# Substitutions in a minibinder designed against TsaE

The target is the tRNA threonylcarbamoyladenosine biosynthesis protein TsaE from Granulicatella.

Target sequence: MTITIQTTSQEETMKIGELLAKGAFSNSTIILSGDLGAGKTTFTKGFALGLDITRVIKSPTYTLIREYTKGRLPLFHMDMYRIEESGGASEIGLEEYFHREGVVMVEWANFIEEELPMNRLIISIEQTSLTTRTITLDAIGEEYEKWLNQFEGWWTNERES

Starting binder sequence: MRLSRADREILRFLLRLAGVPDEQVDAVADRELERLLADPRYSDDRDERVELLGRHMYEAYRRLGLPSDHRMTREEDDEMDAAVAAAQ

Co-folded model of the target and the binder:
């Protein structure tokens, strides 16, 4: 199941993250894709708001993993840009995060494809102008399709009000 | 264009964590800062700068033959933030 959304501001990108997080479930995985400046951090700030996380959200680029354990669900935010494909992920214990209670959000996941769960939500953010983005949400697996259907209903209502 | 004290302190901190000896860390950080500031993607947006700096650090680790897969602890992240604040 795939949904494509056009946005015209950072506020819309943040709102999408917030609404999506309201349907988030434990042991779920999000693959977050986009180039530098596409809006990945803006989306993640919205998602954290939807989980009732009050800590300041910071990019995980330096830390590899940031853990936000206070909220409706834990959020494990990861940036795998620095991980070489050949075995680096297993040495830092990434696999166990996919089995912990909470949501795993992975940036640059192509470097750890073999460690990713088969069922997941793939979110791609493409910058189409200074202020506009195309956000594609692609659900793989029954639980994720259900989640994306809930989100679509909430987003449709948000846009109409 | 001003040289960023914050970006330099981040580079210094990350290089020390990666095992660059204290006597070399300033020279290495200055070279990497020069590369970062010359990158046309260098931005006034803090989140974009953090991501770009992370990409530069990955390339620096490779050039120096250092491991690129180390995980920073929360305590180390807090120490970095404090060092950056003190340098400004």

Every structure and outcome here comes from a model's prediction, not from an experiment.

## Trial 1: isoleucine 10 to alanine, arginine 71 to isoleucine

With isoleucine 10 changed to alanine and arginine 71 to isoleucine, predicted affinity is higher than for the starting binder. In the binder's first helix, position 10 stops touching target Tyr62. Loop position 71 gives up a salt bridge to target Glu67 and a hydrogen bond to Tyr97, and now rests against target Leu64 as well as Ile65. A hydrophobic side chain may suit that greasy pair better. Both substitutions enter the parent sequence, the best design so far.

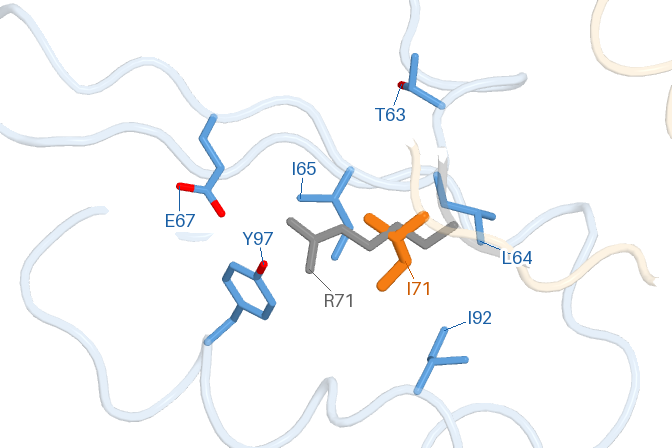
Arginine 71 to isoleucine, with the old side chain gray, the new one orange, and target residues including Leu64, Ile65 and Glu67 blue. These views use one predicted model apiece and draw its polar contacts as dashes; the text counts only contacts that most of the models share.

## Trial 2: isoleucine 71 to arginine

The binding prediction for returning isoleucine 71 to arginine is a loss. Arginine recovers its bonds to target Glu67 and Tyr97 but leaves Leu64, and binder Met72 loses a backbone hydrogen bond to target Thr63. Since binder Ala10 stays, this isolates a benefit of Ile71, which the parent sequence keeps.

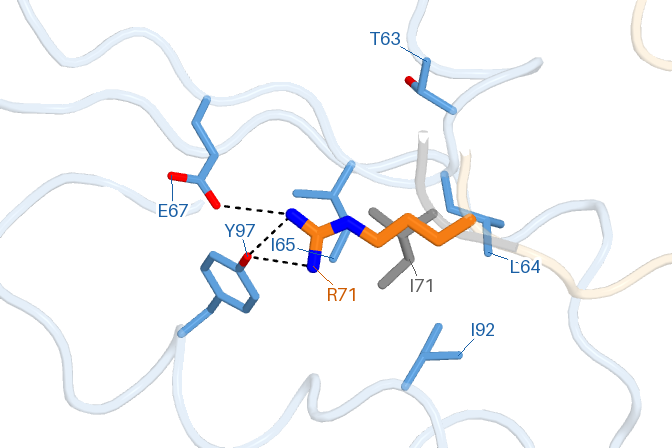
Isoleucine 71 to arginine, beside target Leu64, Ile65, Glu67 and Tyr97.

## Trial 3: aspartate 47 to threonine, tyrosine 58 to histidine

If you change aspartate 47 to threonine and tyrosine 58 to histidine, both in helix 3, predicted binding goes down sharply. Threonine still touches target Thr41, but offers target Lys45 a hydrogen bond in place of a salt bridge. Histidine hydrogen-bonds to target Glu85 and loses tyrosine's broad contact with target Tyr81, Arg82 and Glu84. Either loss could be responsible, and neither substitution is kept.

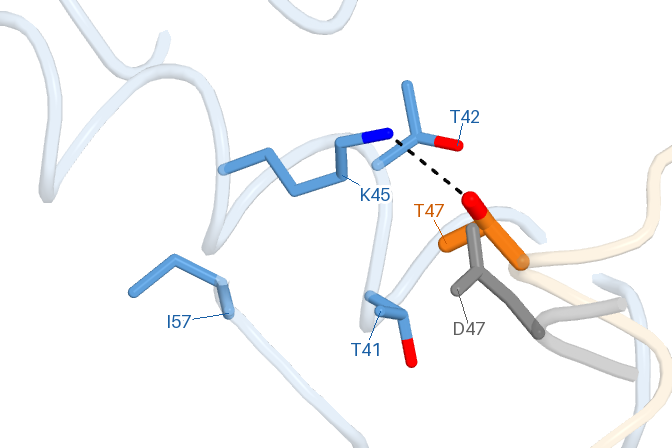
Aspartate 47 to threonine, near target Thr41, Thr42 and Lys45.

## Trial 4: aspartate 78 to tyrosine

Swapped into the parent sequence, aspartate 78 to tyrosine impairs predicted binding. This helix 4 aspartate pairs with target Arg55, whereas the neutral tyrosine finds no lasting partner. The missing salt bridge is the likely cost, and Asp78 stays.

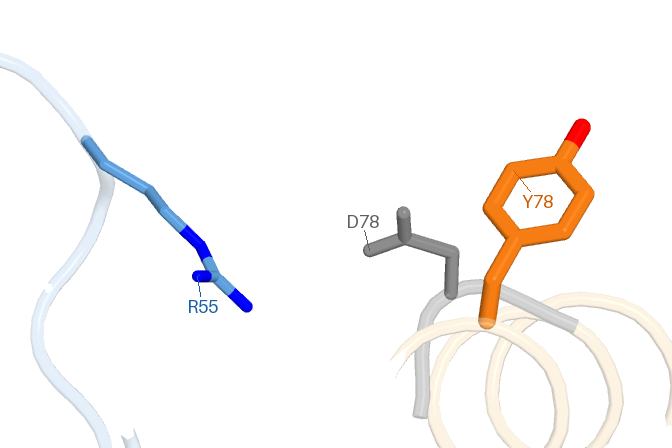
Aspartate 78 to tyrosine, with target Arg55.

## Trial 5: tyrosine 58 to histidine, serine 68 to proline

The variant combining tyrosine 58 to histidine with serine 68 to proline has far lower predicted affinity than the parent sequence. Histidine keeps contact with target Arg82 but loses Tyr81 and Glu84. In the binder's loop, serine only grazes target Arg82 and proline makes no stable contact, while nearby Ile71 loses target Ile65. Both His58 variants fare badly, suggesting that the larger ring matters, although neither tests it alone. The pair is discarded.

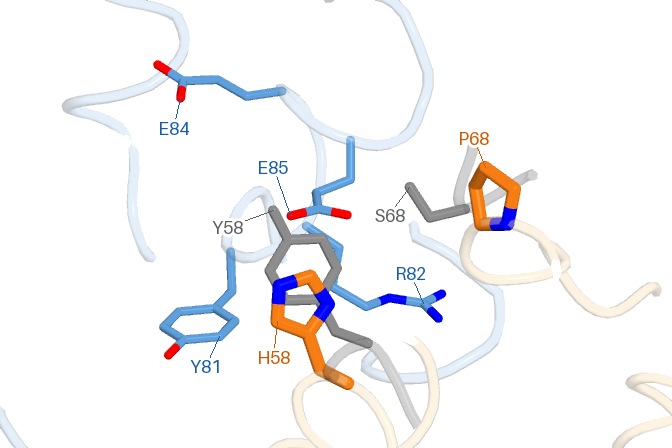
Tyrosine 58 to histidine and serine 68 to proline, with target Tyr81, Arg82, Glu84 and Glu85.

## Trial 6: glutamate 51 to arginine, arginine 62 to lysine

The computed result for glutamate 51 to arginine with arginine 62 to lysine, both in helix 3, is a large loss of binding. Binder Glu51 forms a salt bridge with target Lys40, despite lying near the target's acidic Asp79 and Glu107. Arginine pairs with Glu107 instead, but brings a positive charge beside Lys40, which may repel it. Binder Lys62 also fails to keep arginine's salt bridge to target Glu84. Neither substitution carries forward.

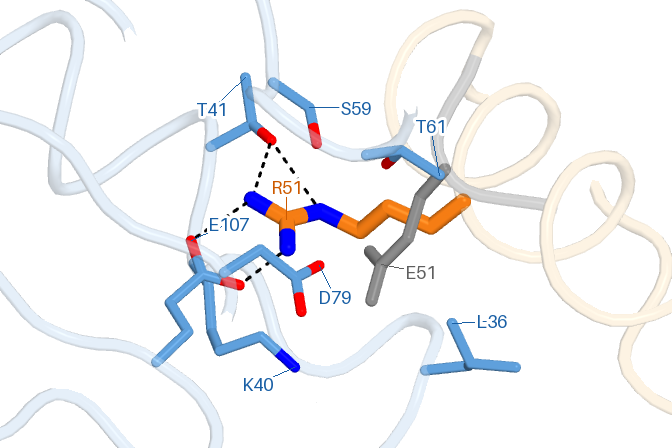
Glutamate 51 to arginine, among target Lys40, Asp79 and Glu107.

## Trial 7: glutamate 51 to asparagine, methionine 80 to isoleucine

Change glutamate 51 to asparagine and methionine 80 to isoleucine, and expected binding falls steeply. The binder cannot be placed reliably, so its new contacts are unknown. Neutral asparagine cannot form the salt bridge to target Lys40, and branched isoleucine may fit target Tyr62 less well than the flexible helix 4 methionine. The parent sequence stands.

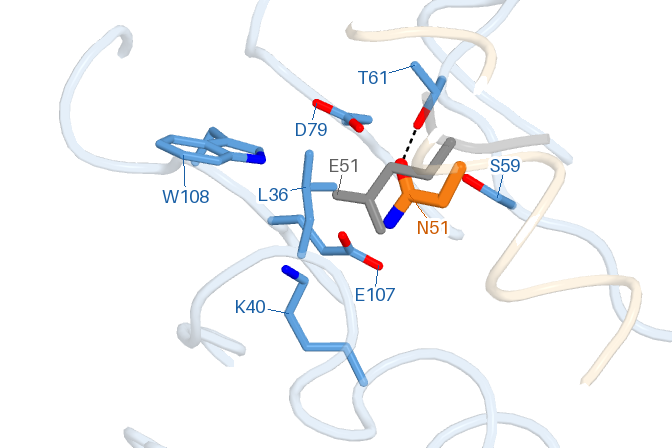
Glutamate 51 to asparagine, with target Leu36, Lys40 and Glu107.

## Trial 8: leucine 52 to phenylalanine

Introduced into the parent sequence, leucine 52 to phenylalanine boosts modelled binding. Both side chains lie against target Leu36 from helix 3, and the broader ring may cover it better. Elsewhere, binder Asp45 gains a hydrogen bond to target Gln10, and binder Asp47 and Glu48 settle against target Lys45 and Gly39, though binder Ile71 and Met72 each lose a contact. Phe52 joins the parent sequence.

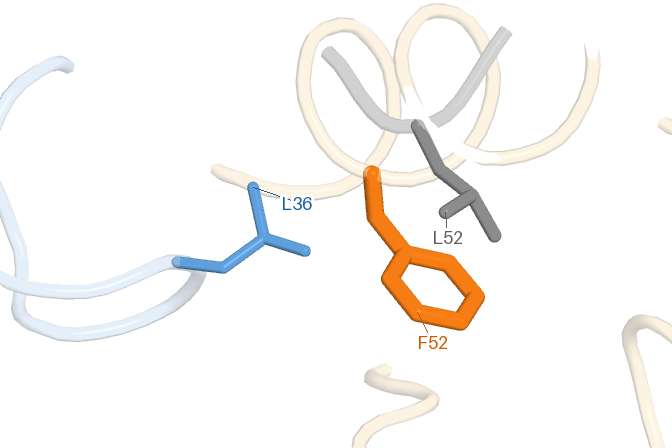
Leucine 52 to phenylalanine, beside target Leu36.

## Trial 9: arginine 55 to tyrosine, methionine 80 to arginine

With binder arginine 55 changed to tyrosine and methionine 80 to arginine, predicted affinity is much lower. The helix 3 tyrosine actually adds contacts, including hydrogen bonds to target Asp79 and Trp108. Binder Arg80, however, loses methionine's packing against target Tyr62 and sits near the like-charged target Arg66. That could outweigh the additions, but the effects cannot be separated. Both are dropped.

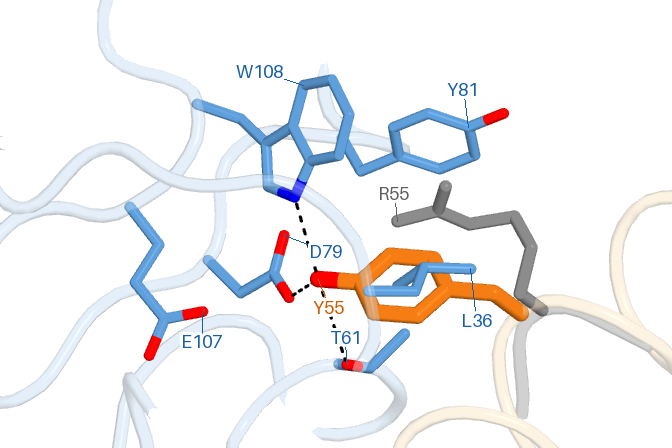
Arginine 55 to tyrosine, among target Leu36, Asp79, Tyr81 and Trp108.

## Trial 10: glutamate 51 to aspartate

The binding prediction for glutamate 51 to aspartate is a large loss. Aspartate has the same charge but is one carbon shorter. It hydrogen-bonds to target Thr41, loses target Lys40, Leu36 and Trp108, and remains near the negative Glu107. Reach appears to matter as well as charge, and Glu51 stays.

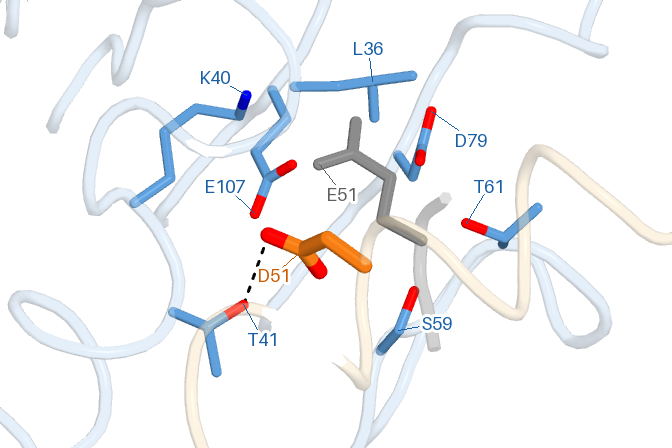
Glutamate 51 to aspartate, near target Leu36, Lys40, Thr41 and Glu107.

## Trial 11: leucine 53 to valine, arginine 62 to threonine

If you change leucine 53 to valine and arginine 62 to threonine, both in helix 3, predicted binding goes up. Valine, like leucine, only brushes target Tyr62. Threonine gives up a salt bridge to target Glu85, which now touches binder Ile71. These contacts do not clearly explain the gain. Both substitutions enter the parent sequence.

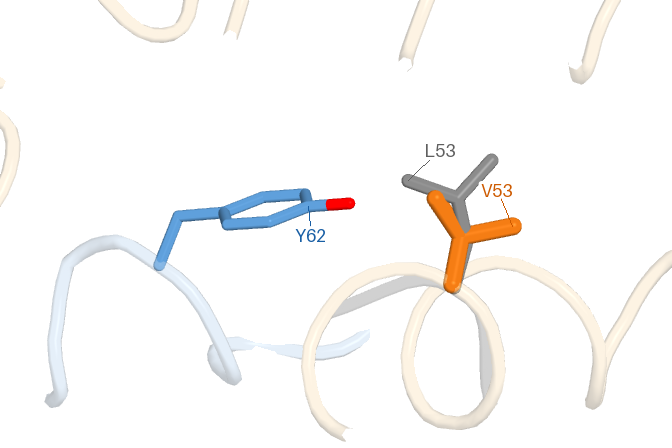
Leucine 53 to valine, with target Tyr62.

## Trial 12: leucine 14 to alanine, aspartate 81 to asparagine

Swapped in together, leucine 14 to alanine and aspartate 81 to asparagine severely impair computed binding. In helix 1, alanine no longer reaches target Tyr62. In helix 4, asparagine keeps aspartate's shape but loses its charge and its salt bridge to target Lys58. Either could account for the drop, and neither is kept.

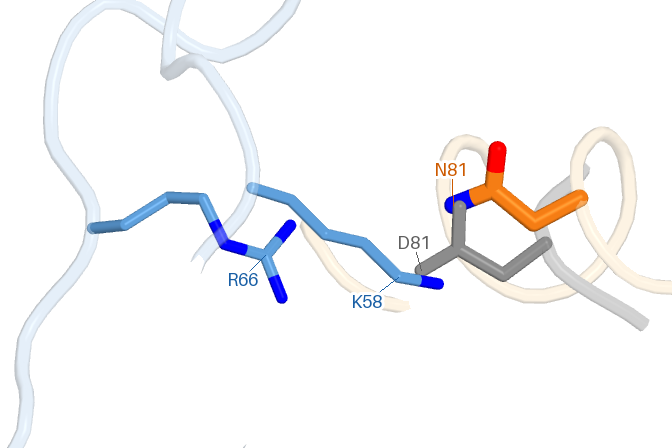
Aspartate 81 to asparagine, near target Lys58 and Arg66.

## Trial 13: arginine 55 to isoleucine, arginine 74 to glutamate

The variant with binder arginine 55 changed to isoleucine and arginine 74 to glutamate has far lower predicted affinity. Isoleucine retains target Leu36 and Tyr81 and adds Trp108, while the helix 4 glutamate replaces a like-charge encounter with salt bridges to target Arg55 and Arg66. These local contacts do not explain the result. Losses elsewhere may contribute, including the hydrogen bond from binder Tyr58 to target Glu85. The parent sequence is unchanged.

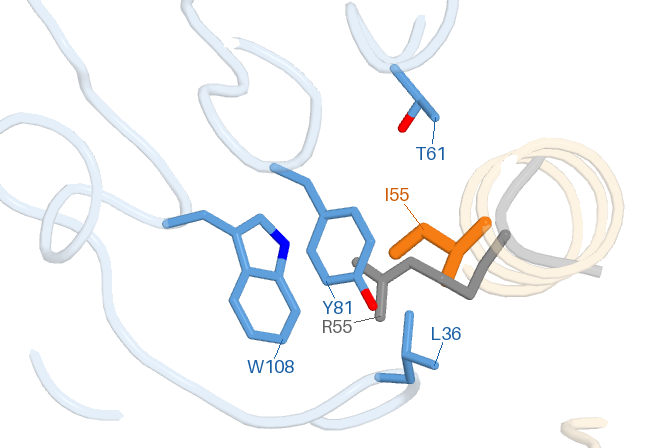
Arginine 55 to isoleucine, beside target Leu36, Tyr81 and Trp108.

## Trial 14: methionine 72 to arginine

The modelled outcome for methionine 72 to arginine is a large loss of binding. This loop methionine lies against target Tyr62, and their backbones share a hydrogen bond. The variant yields no trustworthy arrangement of the complex, so it is only an inference that a charge fits poorly here. Met72 stays.

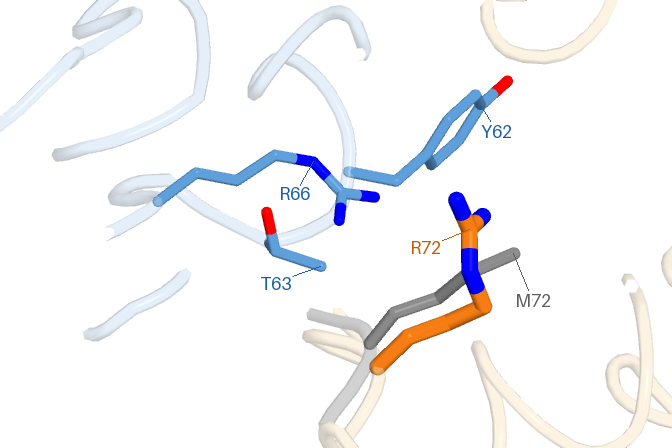
Methionine 72 to arginine, with target Tyr62, Thr63 and Arg66.

## Trial 15: valine 50 to leucine, aspartate 77 to tyrosine

Change valine 50 to leucine and aspartate 77 to tyrosine, and predicted binding drops sharply. In helix 3, leucine loses valine's packing against target Lys58, Ser59 and Tyr62, making just a backbone hydrogen bond to Tyr62. In helix 4, tyrosine touches target Lys58 and Tyr62 but forfeits salt bridges to Lys58 and Arg66. The binder also shifts, perhaps to accommodate the extra bulk. Both substitutions are discarded.

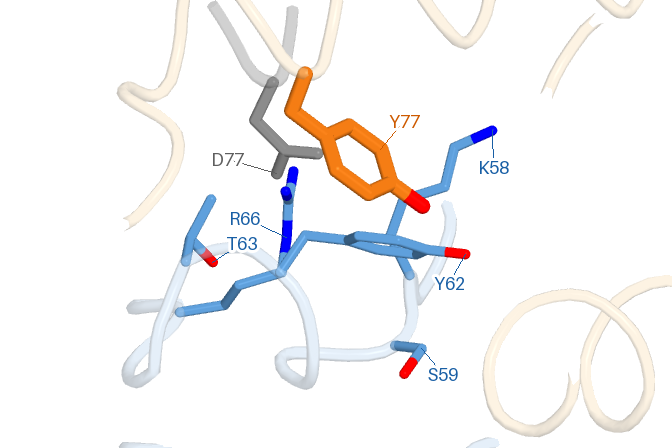
Aspartate 77 to tyrosine, among target Lys58, Tyr62 and Arg66.

## Trial 16: isoleucine 71 to arginine

Placed in the current parent sequence, isoleucine 71 to arginine greatly weakens predicted binding. Isoleucine now nestles among target Thr63, Leu64, Glu85 and Ser86, whereas arginine engages only Thr63. Binder Tyr58 also loses target Tyr81 and Glu85. As in trial 2, packing against target Leu64 seems valuable, and Ile71 stays.

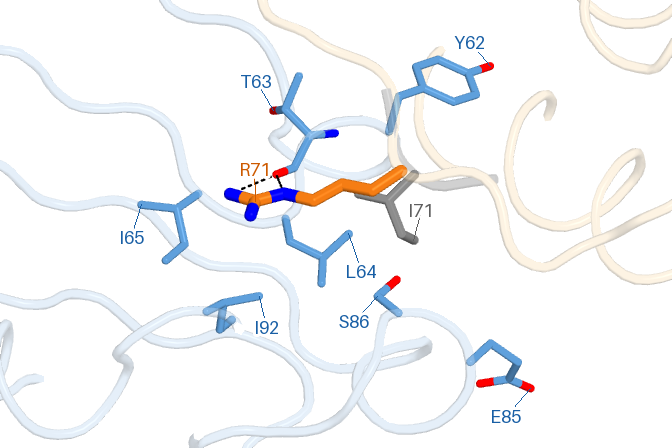
Isoleucine 71 to arginine, near target Thr63, Leu64, Glu85 and Ser86.

## The resulting design

The best design comes from trial 11 and carries isoleucine 10 to alanine, leucine 52 to phenylalanine, leucine 53 to valine, arginine 62 to threonine and arginine 71 to isoleucine. It is predicted to bind far better than the start, with a confidently modelled interface.

Final binder sequence: MRLSRADREALRFLLRLAGVPDEQVDAVADRELERLLADPRYSDDRDERVEFVGRHMYEAYTRLGLPSDHIMTREEDDEMDAAVAAAQ

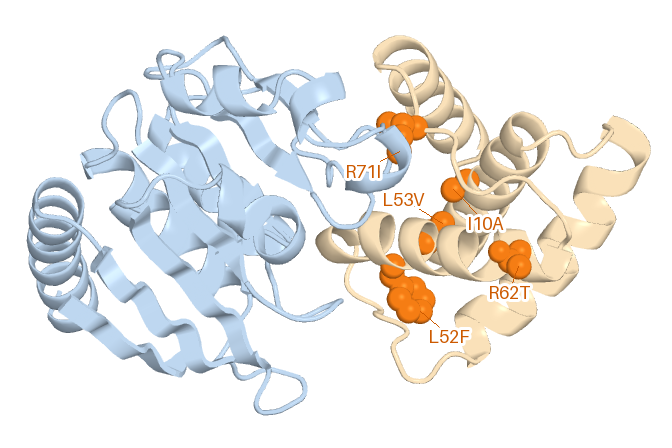
The whole final complex, with the target pale blue, the binder pale orange, and side chains that differ from the start as orange spheres.

## What TsaE wants from a binder

In helix 3, the predictions favor glutamate at binder position 51, long enough to reach target Lys40, and phenylalanine at 52 against target Leu36. In the following loop, they favor hydrophobic side chains: binder Ile71 against target Leu64, and binder Met72 against target Tyr62. In helix 4, aspartate is preferred to tyrosine at 78, although its salt bridge is absent from the final model.

Paired substitutions give less certain support to binder Leu14, Val50 and Met80 around target Tyr62, and to binder Tyr58 across target Tyr81 and Arg82. They likewise favor keeping binder Arg55, and the acidic Asp47, Asp77 and Asp81 opposite target Lys45, Lys58 and Arg66.

The predictions argue against arginine at binder position 71 or 72, against shortening Glu51, and, more tentatively, against neutralizing the acids that face the target's positive residues. Extra salt bridges and hydrogen bonds are a poor guide when existing packing is lost along the way.